The target is a GDSL-like lipase/acylhydrolase from Bacteroidota, possibly a single domain of it.

Target sequence: MKYYEVKIDTPSLILFERYLKECKANGINIVFVYTPEYIEGQLFVKNRKQIIDLYTNFSVKYKIPFYDYSKDTMSYQKKYFYNALHLNKTGAELFTTRLTQKLKSIYTTNH

Starting nanobody, numbered sequentially along the chain: QVQLQESGGGLVQAGGSLRLSCAASGNTFRLYILGWYRQAPGKEREFVAAINTYGSTYYADSVKGRFTISRDNAKNTVYLQMNSLKPEDTAVYYCASNQFEYWGQGTQVTVSS

In silico complex, binder last:
């Protein structure tokens, strides 16, 4: 099988949306992060756009930040991946550092 | 830090059009989900439109068919084309990145009858 399609089922979406509502009601901050995936490997998931659109819809509805790193410069550099989808140790450490710096910049006071 | 600058607001008669622009600083603009929000006097800030990294667009029901959001990643700019404007569209319009992370200072849109 050359391509993959992620299945999206209504019961799982209902449960996920209930989870988001519970987090918001309890003051739990949620952030959606799509991690880097090697750009040539991204072609294996046929409905990738549908998945990104789904999370965008929840992001808009529940005011949840969504960082899509799929087109980050790391995703174009094969040396950060051990297969078509997954970051190797070097890639994971670089990405984690960048994400941590981003999160600090969001939640740090201005002084 | 990302800074957002809105422009293009002003006074316009009902039925008219305006185009808002939001210029973003930073080298990672194409990673941002971008949106427009508005706040009329005495009301809460409300969602207007959003555009994701794939270019998919989302609109509040009150503006569907009249407003169009677009982005130009080469210019680090998002646009809101507002057509068939109504007095009810009068508000300060804010650009926001990643829904809530960064906000501009706002641009006033006033629609006279």
């Amino acid at each position: 099988m050359k391509y993959y399609e992620v299945k999206i089922d209504t019961p799982s979406l209902i449960l996920f949306e209930r989870y988001l509502k519970e987090c918001k009601a309890n003051g739990i901050n949620i952030v959606f992060v799509y991690t880097p995936e090697y750009i040539e490997g991204q072609l294996f998931v046929k409905n990738r756009k549908q998945i990104i659109d789904l999370y965008t819809n929840f992001s808009v509805k529940y005011k949840i930040p969504f960082y899509d790193y799929s087109k980050d410069t790391m995703s174009y550099q094969k040396k950060y991946f051990y297969n078509a989808l997954h970051l190797n140790k070097t890639g994971a450490e670089l990405f984690t550092t960048r994400l941590t710096q981003k999160l600090k910049s969001i939640y740090t006071t201005n002084h | 830090q990302v800074q957002l600058q809105e422009s293009g607001g002003g006074l316009v008669q009902a039925g008219g059009s305006l185009r808002l622009s939001c210029a973003a600083s930073g080298n990672t603009f194409r990673l941002y989900i971008l949106g427009w929000y508005r706040q009329a006097p005495g009301k809460e800030r409300e969602f207007v439109a959003a555009i994701n990294t794939y270019g998919s667009t989302y609109y509040a029901d009150s503006v569907k068919g009249r407003f169009t959001i677009s982005r130009d990643n080469a210019k680090n700019t998002v646009y809101l084309q507002m057509n068939s404007l109504k007095p009810e569209d009068t508000a300060v319009y804010y650009c926001a990145s990643n829904q809530f992370e960064y906000w501009g200072q706002g641009t006033q849109v006033t629609v006279s009858s």

All structures and binding outcomes here are computational estimates, and none has been measured.

With Q99G, the binder is expected to bind about as tightly as the starting design. The glutamine in CDR3 only grazes target S59, V60 and I64, and glycine grazes P65 and Y67, so little is given up. Binder R30 loses its hydrogen bond to the backbone of target K71 without evident cost. The starting design remains the current lead.

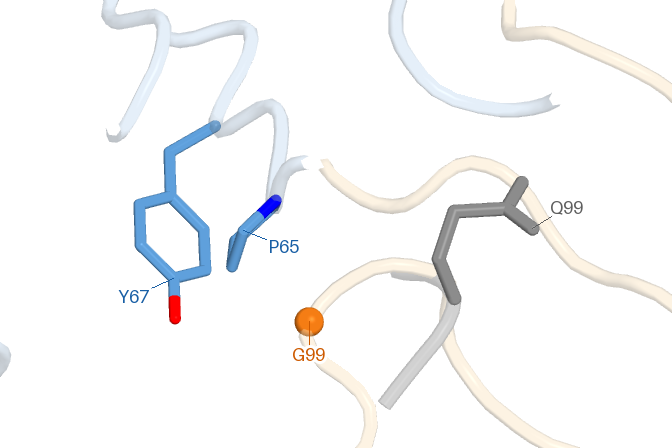
Q99G near target P65 and Y67, with the old binder overlaid on the new pose, the old side chain gray, the new one orange and target residues blue. Only one of the repeated predictions is pictured each time, with dashes for its possible hydrogen bonds; the text follows the consensus of the predictions, so the two can differ.

Y58F, in CDR2, seems to enhance predicted affinity. Tyrosine packs against helical target residues T56 and N57 and hydrogen-bonds to the backbone of D53. Phenylalanine gives up that bond but rests against all three. A hydroxyl must shed water to enter an interface, and this one may not repay the cost. Y58F is carried forward.

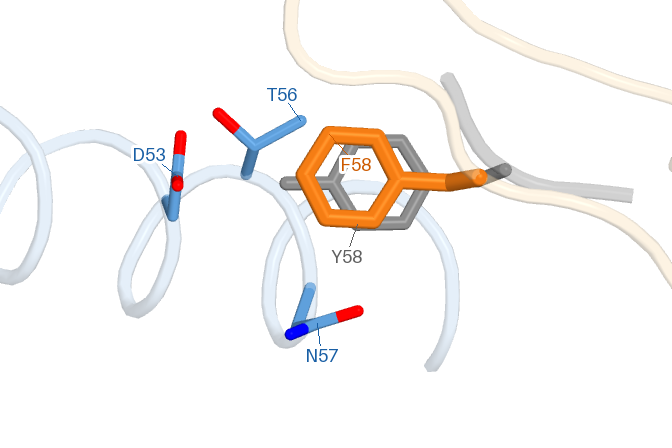
Y58F beside target D53, T56 and N57.

When Q99G is added to this lead, modelled binding appears unaffected. Glycine again trades one set of glancing contacts for another, and neighboring binder N98 loses its packing against target Y67. The replacement is not kept.

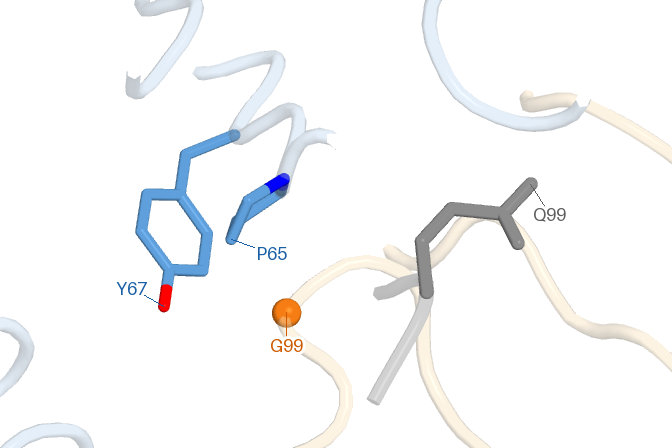
Q99G near target P65 and Y67, with the old binder overlaid on the new pose.

Swapping in N98K is predicted to make the nanobody a weaker binder. The CDR3 asparagine lies against target Y67, whereas lysine brings a positive charge close to target K102. Repulsion is a likely cause, and binder E101 also loses its packing on Y67. N98 stays.

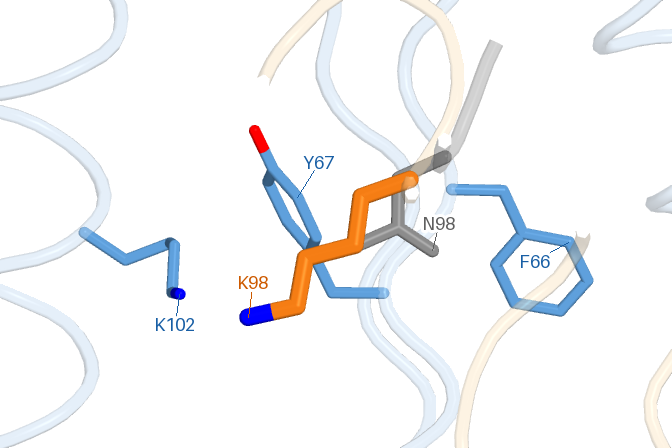
N98K among target F66, Y67 and K102.

T28E/Q99G leaves the binder's computed hold on the target as it was. Neither threonine nor glutamate at CDR1 position 28 makes steady contact, and G99 only brushes target P65 and Y67. Binder F100 gains packing on P65, but the current lead stands.

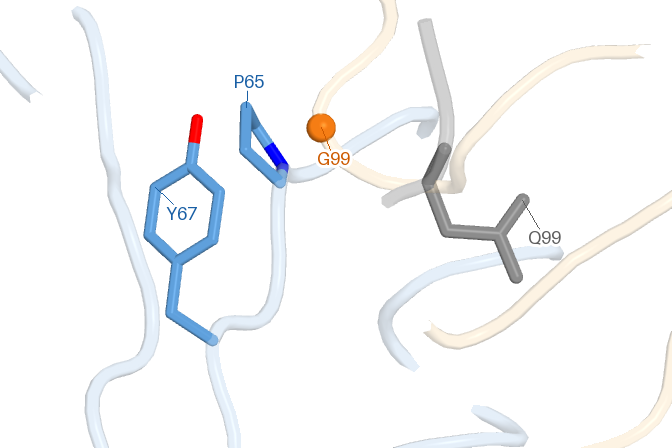
Q99G from the T28E/Q99G trial near target P65 and Y67, with the old binder overlaid on the new pose.

With N98D, the binder is expected to bind just as tightly. Aspartate preserves the packing on target Y67 and adds a salt bridge to K102. Binder E101 already pairs with that lysine, so another acid may add little beyond the cost of shedding its water. N98D is set aside.

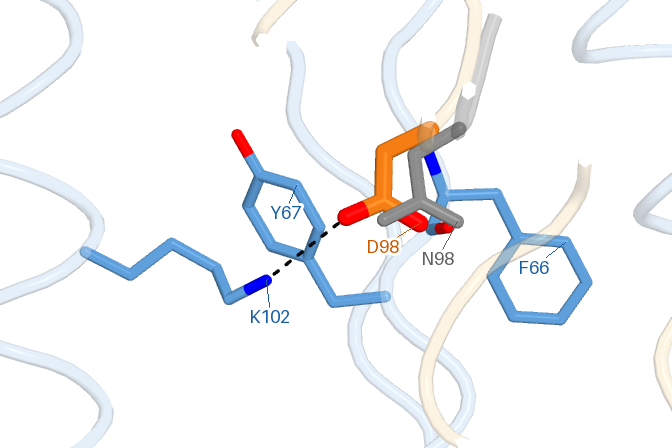
N98D among target F66, Y67 and K102.

T28E alone seems to leave predicted affinity intact. The glutamate, like the threonine, finds no lasting partner. Elsewhere, gains and losses apparently balance: binder Q99 takes over from N98 and E101 against target Y67, F100 settles on P65, and the backbone of binder T53 hydrogen-bonds to target K71. The lead is unchanged.

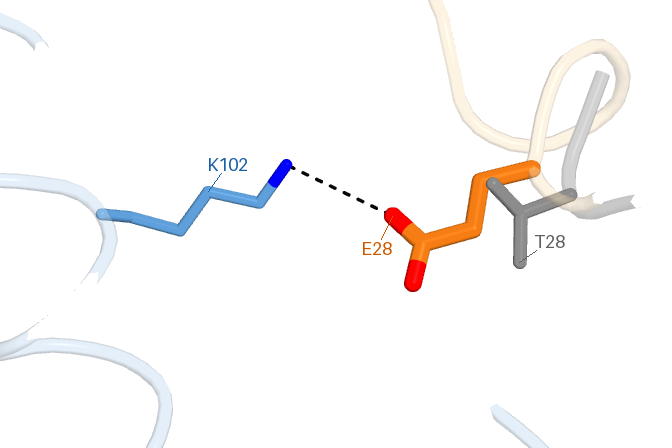
T28E with target K102.

In the presence of R30G, modelled binding appears unaffected. This CDR1 replacement removes the arginine's hydrogen bond to the backbone of target K71, and binder E101 slips off Y67. A bond made by a long, flexible side chain is often worth little, which may be the case here. R30 is retained.

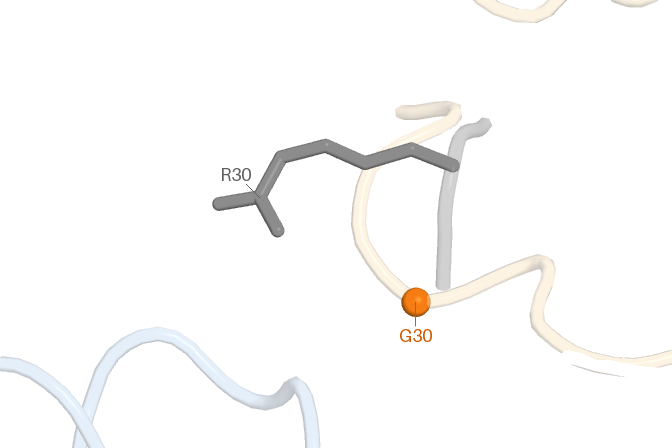
R30G, with the old binder overlaid on the new pose and no target residue near enough to draw.

Swapping in N98T/Q99G is predicted to give a stronger binder. Position 98 leaves target Y67 for the helix, where threonine hydrogen-bonds to S59 and packs against S59 and V60, a good use of its hydroxyl and methyl groups. G99 merely skims the neighboring target loop. In CDR1, L31 gains a backbone-to-backbone hydrogen bond with target D68 and packing on Y69, while Y32 settles against Y67. Binder E101 loses its salt bridge to K102.

Since Q99G alone is neutral, threonine probably matters, but it is never tested without the glycine, which may give the loop the freedom to place it. The pair becomes part of the current lead.

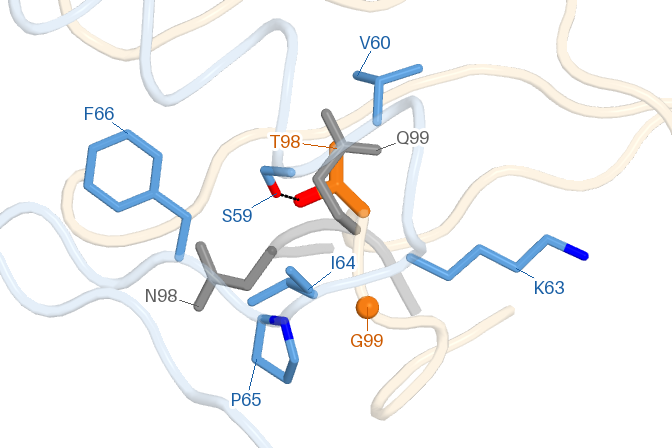
N98T/Q99G near target S59, V60 and K63 through F66, with the old binder overlaid on the new pose.

I33S leaves the computed hold on the target about as it was. The CDR1 isoleucine packs against target T56 and F66, which the smaller serine hardly reaches. A new hydrogen bond from binder Y102 to target K102 may offset the loss. I33 stays.

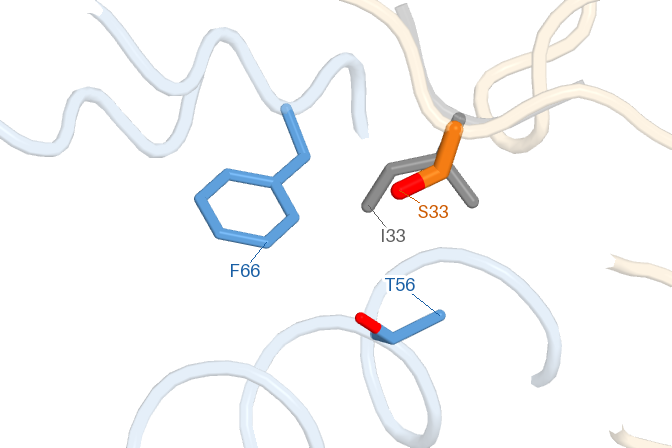
I33S beside target T56 and F66.

With G99F, the binder is expected to bind less tightly. Phenylalanine packs on target P65, and binder E101 regains its salt bridge to K102, but T98 loses its hydrogen bond and packing at S59 and V60. The bulky residue probably disturbs the loop arrangement that positions the threonine. Glycine is kept.

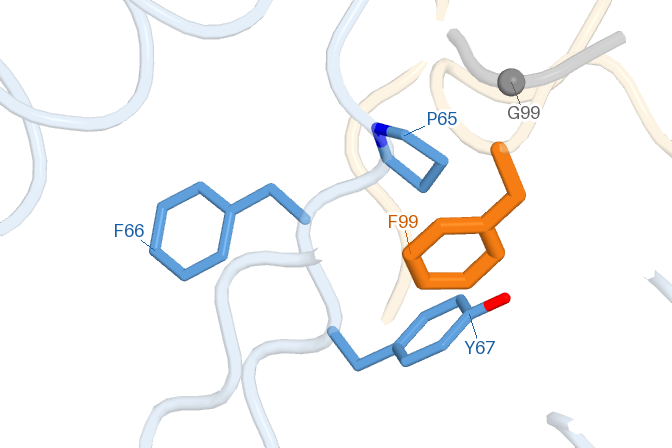
G99F near target P65, F66 and Y67, with the old binder overlaid on the new pose.

F58S seems to diminish predicted affinity sharply. The ring covers target D53, T56 and N57, while serine makes no steady contact. It is apparently too short to offer either packing or a hydrogen bond in return. F58 remains.

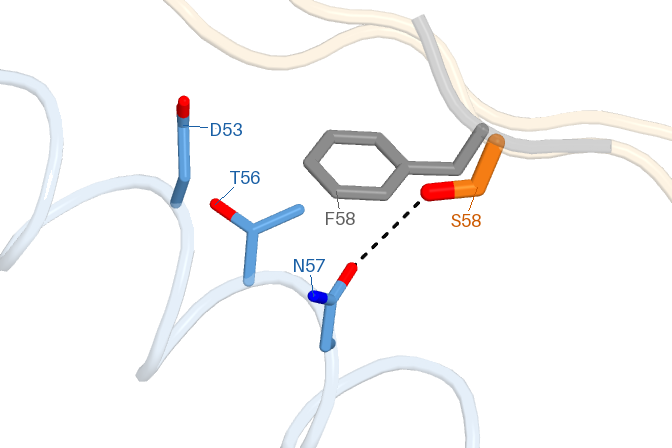
F58S beside target D53, T56 and N57.

In the presence of N52M/S56N, modelled binding appears greatly diminished. In the lead's CDR2, N52 hydrogen-bonds to target D53 and T56, and S56 to K49 and D53. The variant cannot be placed on the target with confidence, so its contacts are unknown. Methionine cannot reproduce asparagine's bonds, and asparagine may be too large for serine's place, but the blame cannot be divided. Both replacements are discarded.

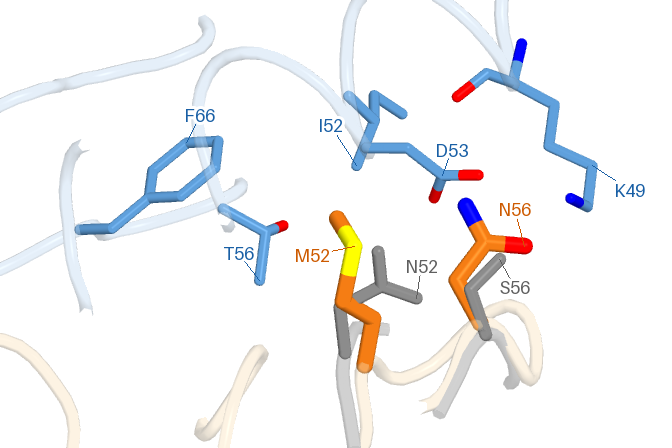
N52M/S56N overlaid on the earlier design's pose, near target K49, I52, D53, T56 and F66.

Swapping in Y32D/F58N is predicted to give an equally good binder. D32 still packs on target Y67 and turns the tyrosine's hydrogen bond with K102 into a salt bridge. N58 gives up the ring's packing but, unlike serine, hydrogen-bonds to target N57. Binder T28 and L31 gain packing on K102 and K71, respectively, while T98 loses some on S59. The ring can apparently be spared when other contacts compensate, though the contribution of each replacement is unresolved. The current lead stands.

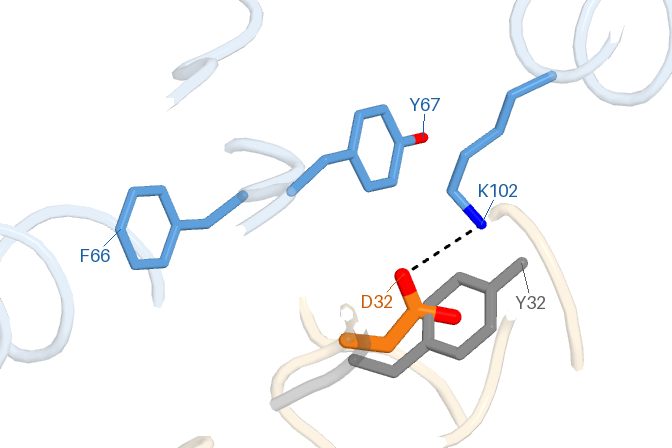
Y32D from the Y32D/F58N trial, among target F66, Y67 and K102.

L31P/T53L loosens the binder's computed hold on the target. Proline, which has no backbone NH, loses L31's backbone bond to target D68 and its packing on Y69. Leucine at CDR2 position 53 packs against D68 and K71 but cannot make threonine's hydrogen bond to D68. Binder Y32 also loses its contacts with Y67 and K102, and Y54 trades packing on R48 for a hydrogen bond to S70. Either replacement could be responsible, and neither is kept.

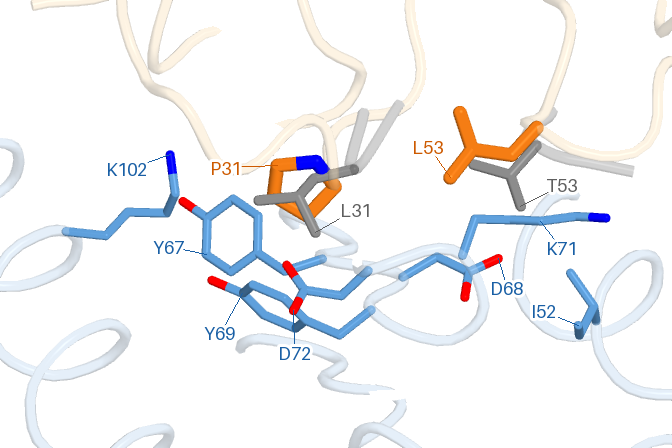
L31P/T53L near target Y67, D68, Y69, K71 and K102.

With T28E, the current lead is expected to bind more tightly. Threonine only grazes target K102, whereas glutamate forms salt bridges with both R98 and K102 on a target helix. The same replacement is neutral before N98T/Q99G, so the altered CDR1 contacts that accompany that pair probably bring it within reach. T28E is carried forward.

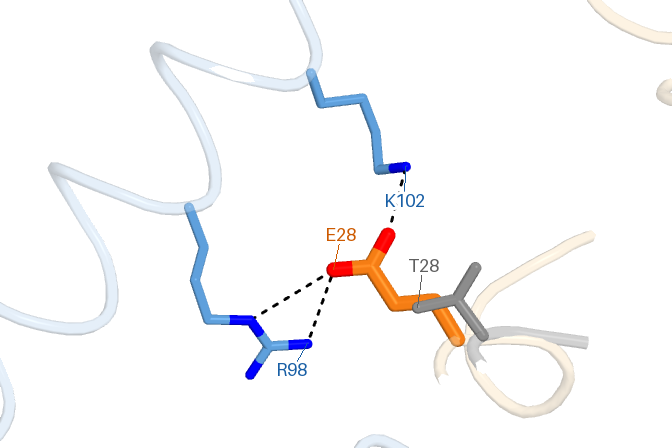
T28E beside target R98 and K102.

The best design overall is T28E/Y58F/N98T/Q99G. It is predicted to bind far better than the starting nanobody, with moderate confidence in the modelled interface.

Final sequence: QVQLQESGGGLVQAGGSLRLSCAASGNEFRLYILGWYRQAPGKEREFVAAINTYGSTFYADSVKGRFTISRDNAKNTVYLQMNSLKPEDTAVYYCASTGFEYWGQGTQVTVSS

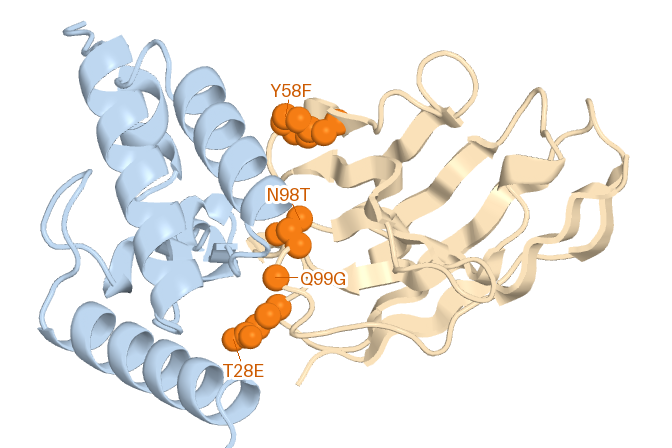
The final complex, with the target pale blue, the binder pale orange and side chains that differ from the start as orange spheres.

Against the target helix spanning K49 to V60, the predictions favor small hydrogen-bonding residues at binder positions 52 and 56, phenylalanine at 58, and threonine at 98 paired with glycine at 99. Along the target's Y67 and D68 strand, they favor keeping L31 with its backbone bond, T53 with its hydroxyl, and a residue at 32 that touches Y67 and bonds to K102. The basic R98 and K102 patch rewards glutamate at binder position 28, provided the pose brings it close. The side chains of binder R30 and I33 appear less important. The predictions discourage lysine at 98, a bulky ring at 99, serine at 58, and the paired replacements that strip hydrogen bonds from 52 and 56 or from 31 and 53.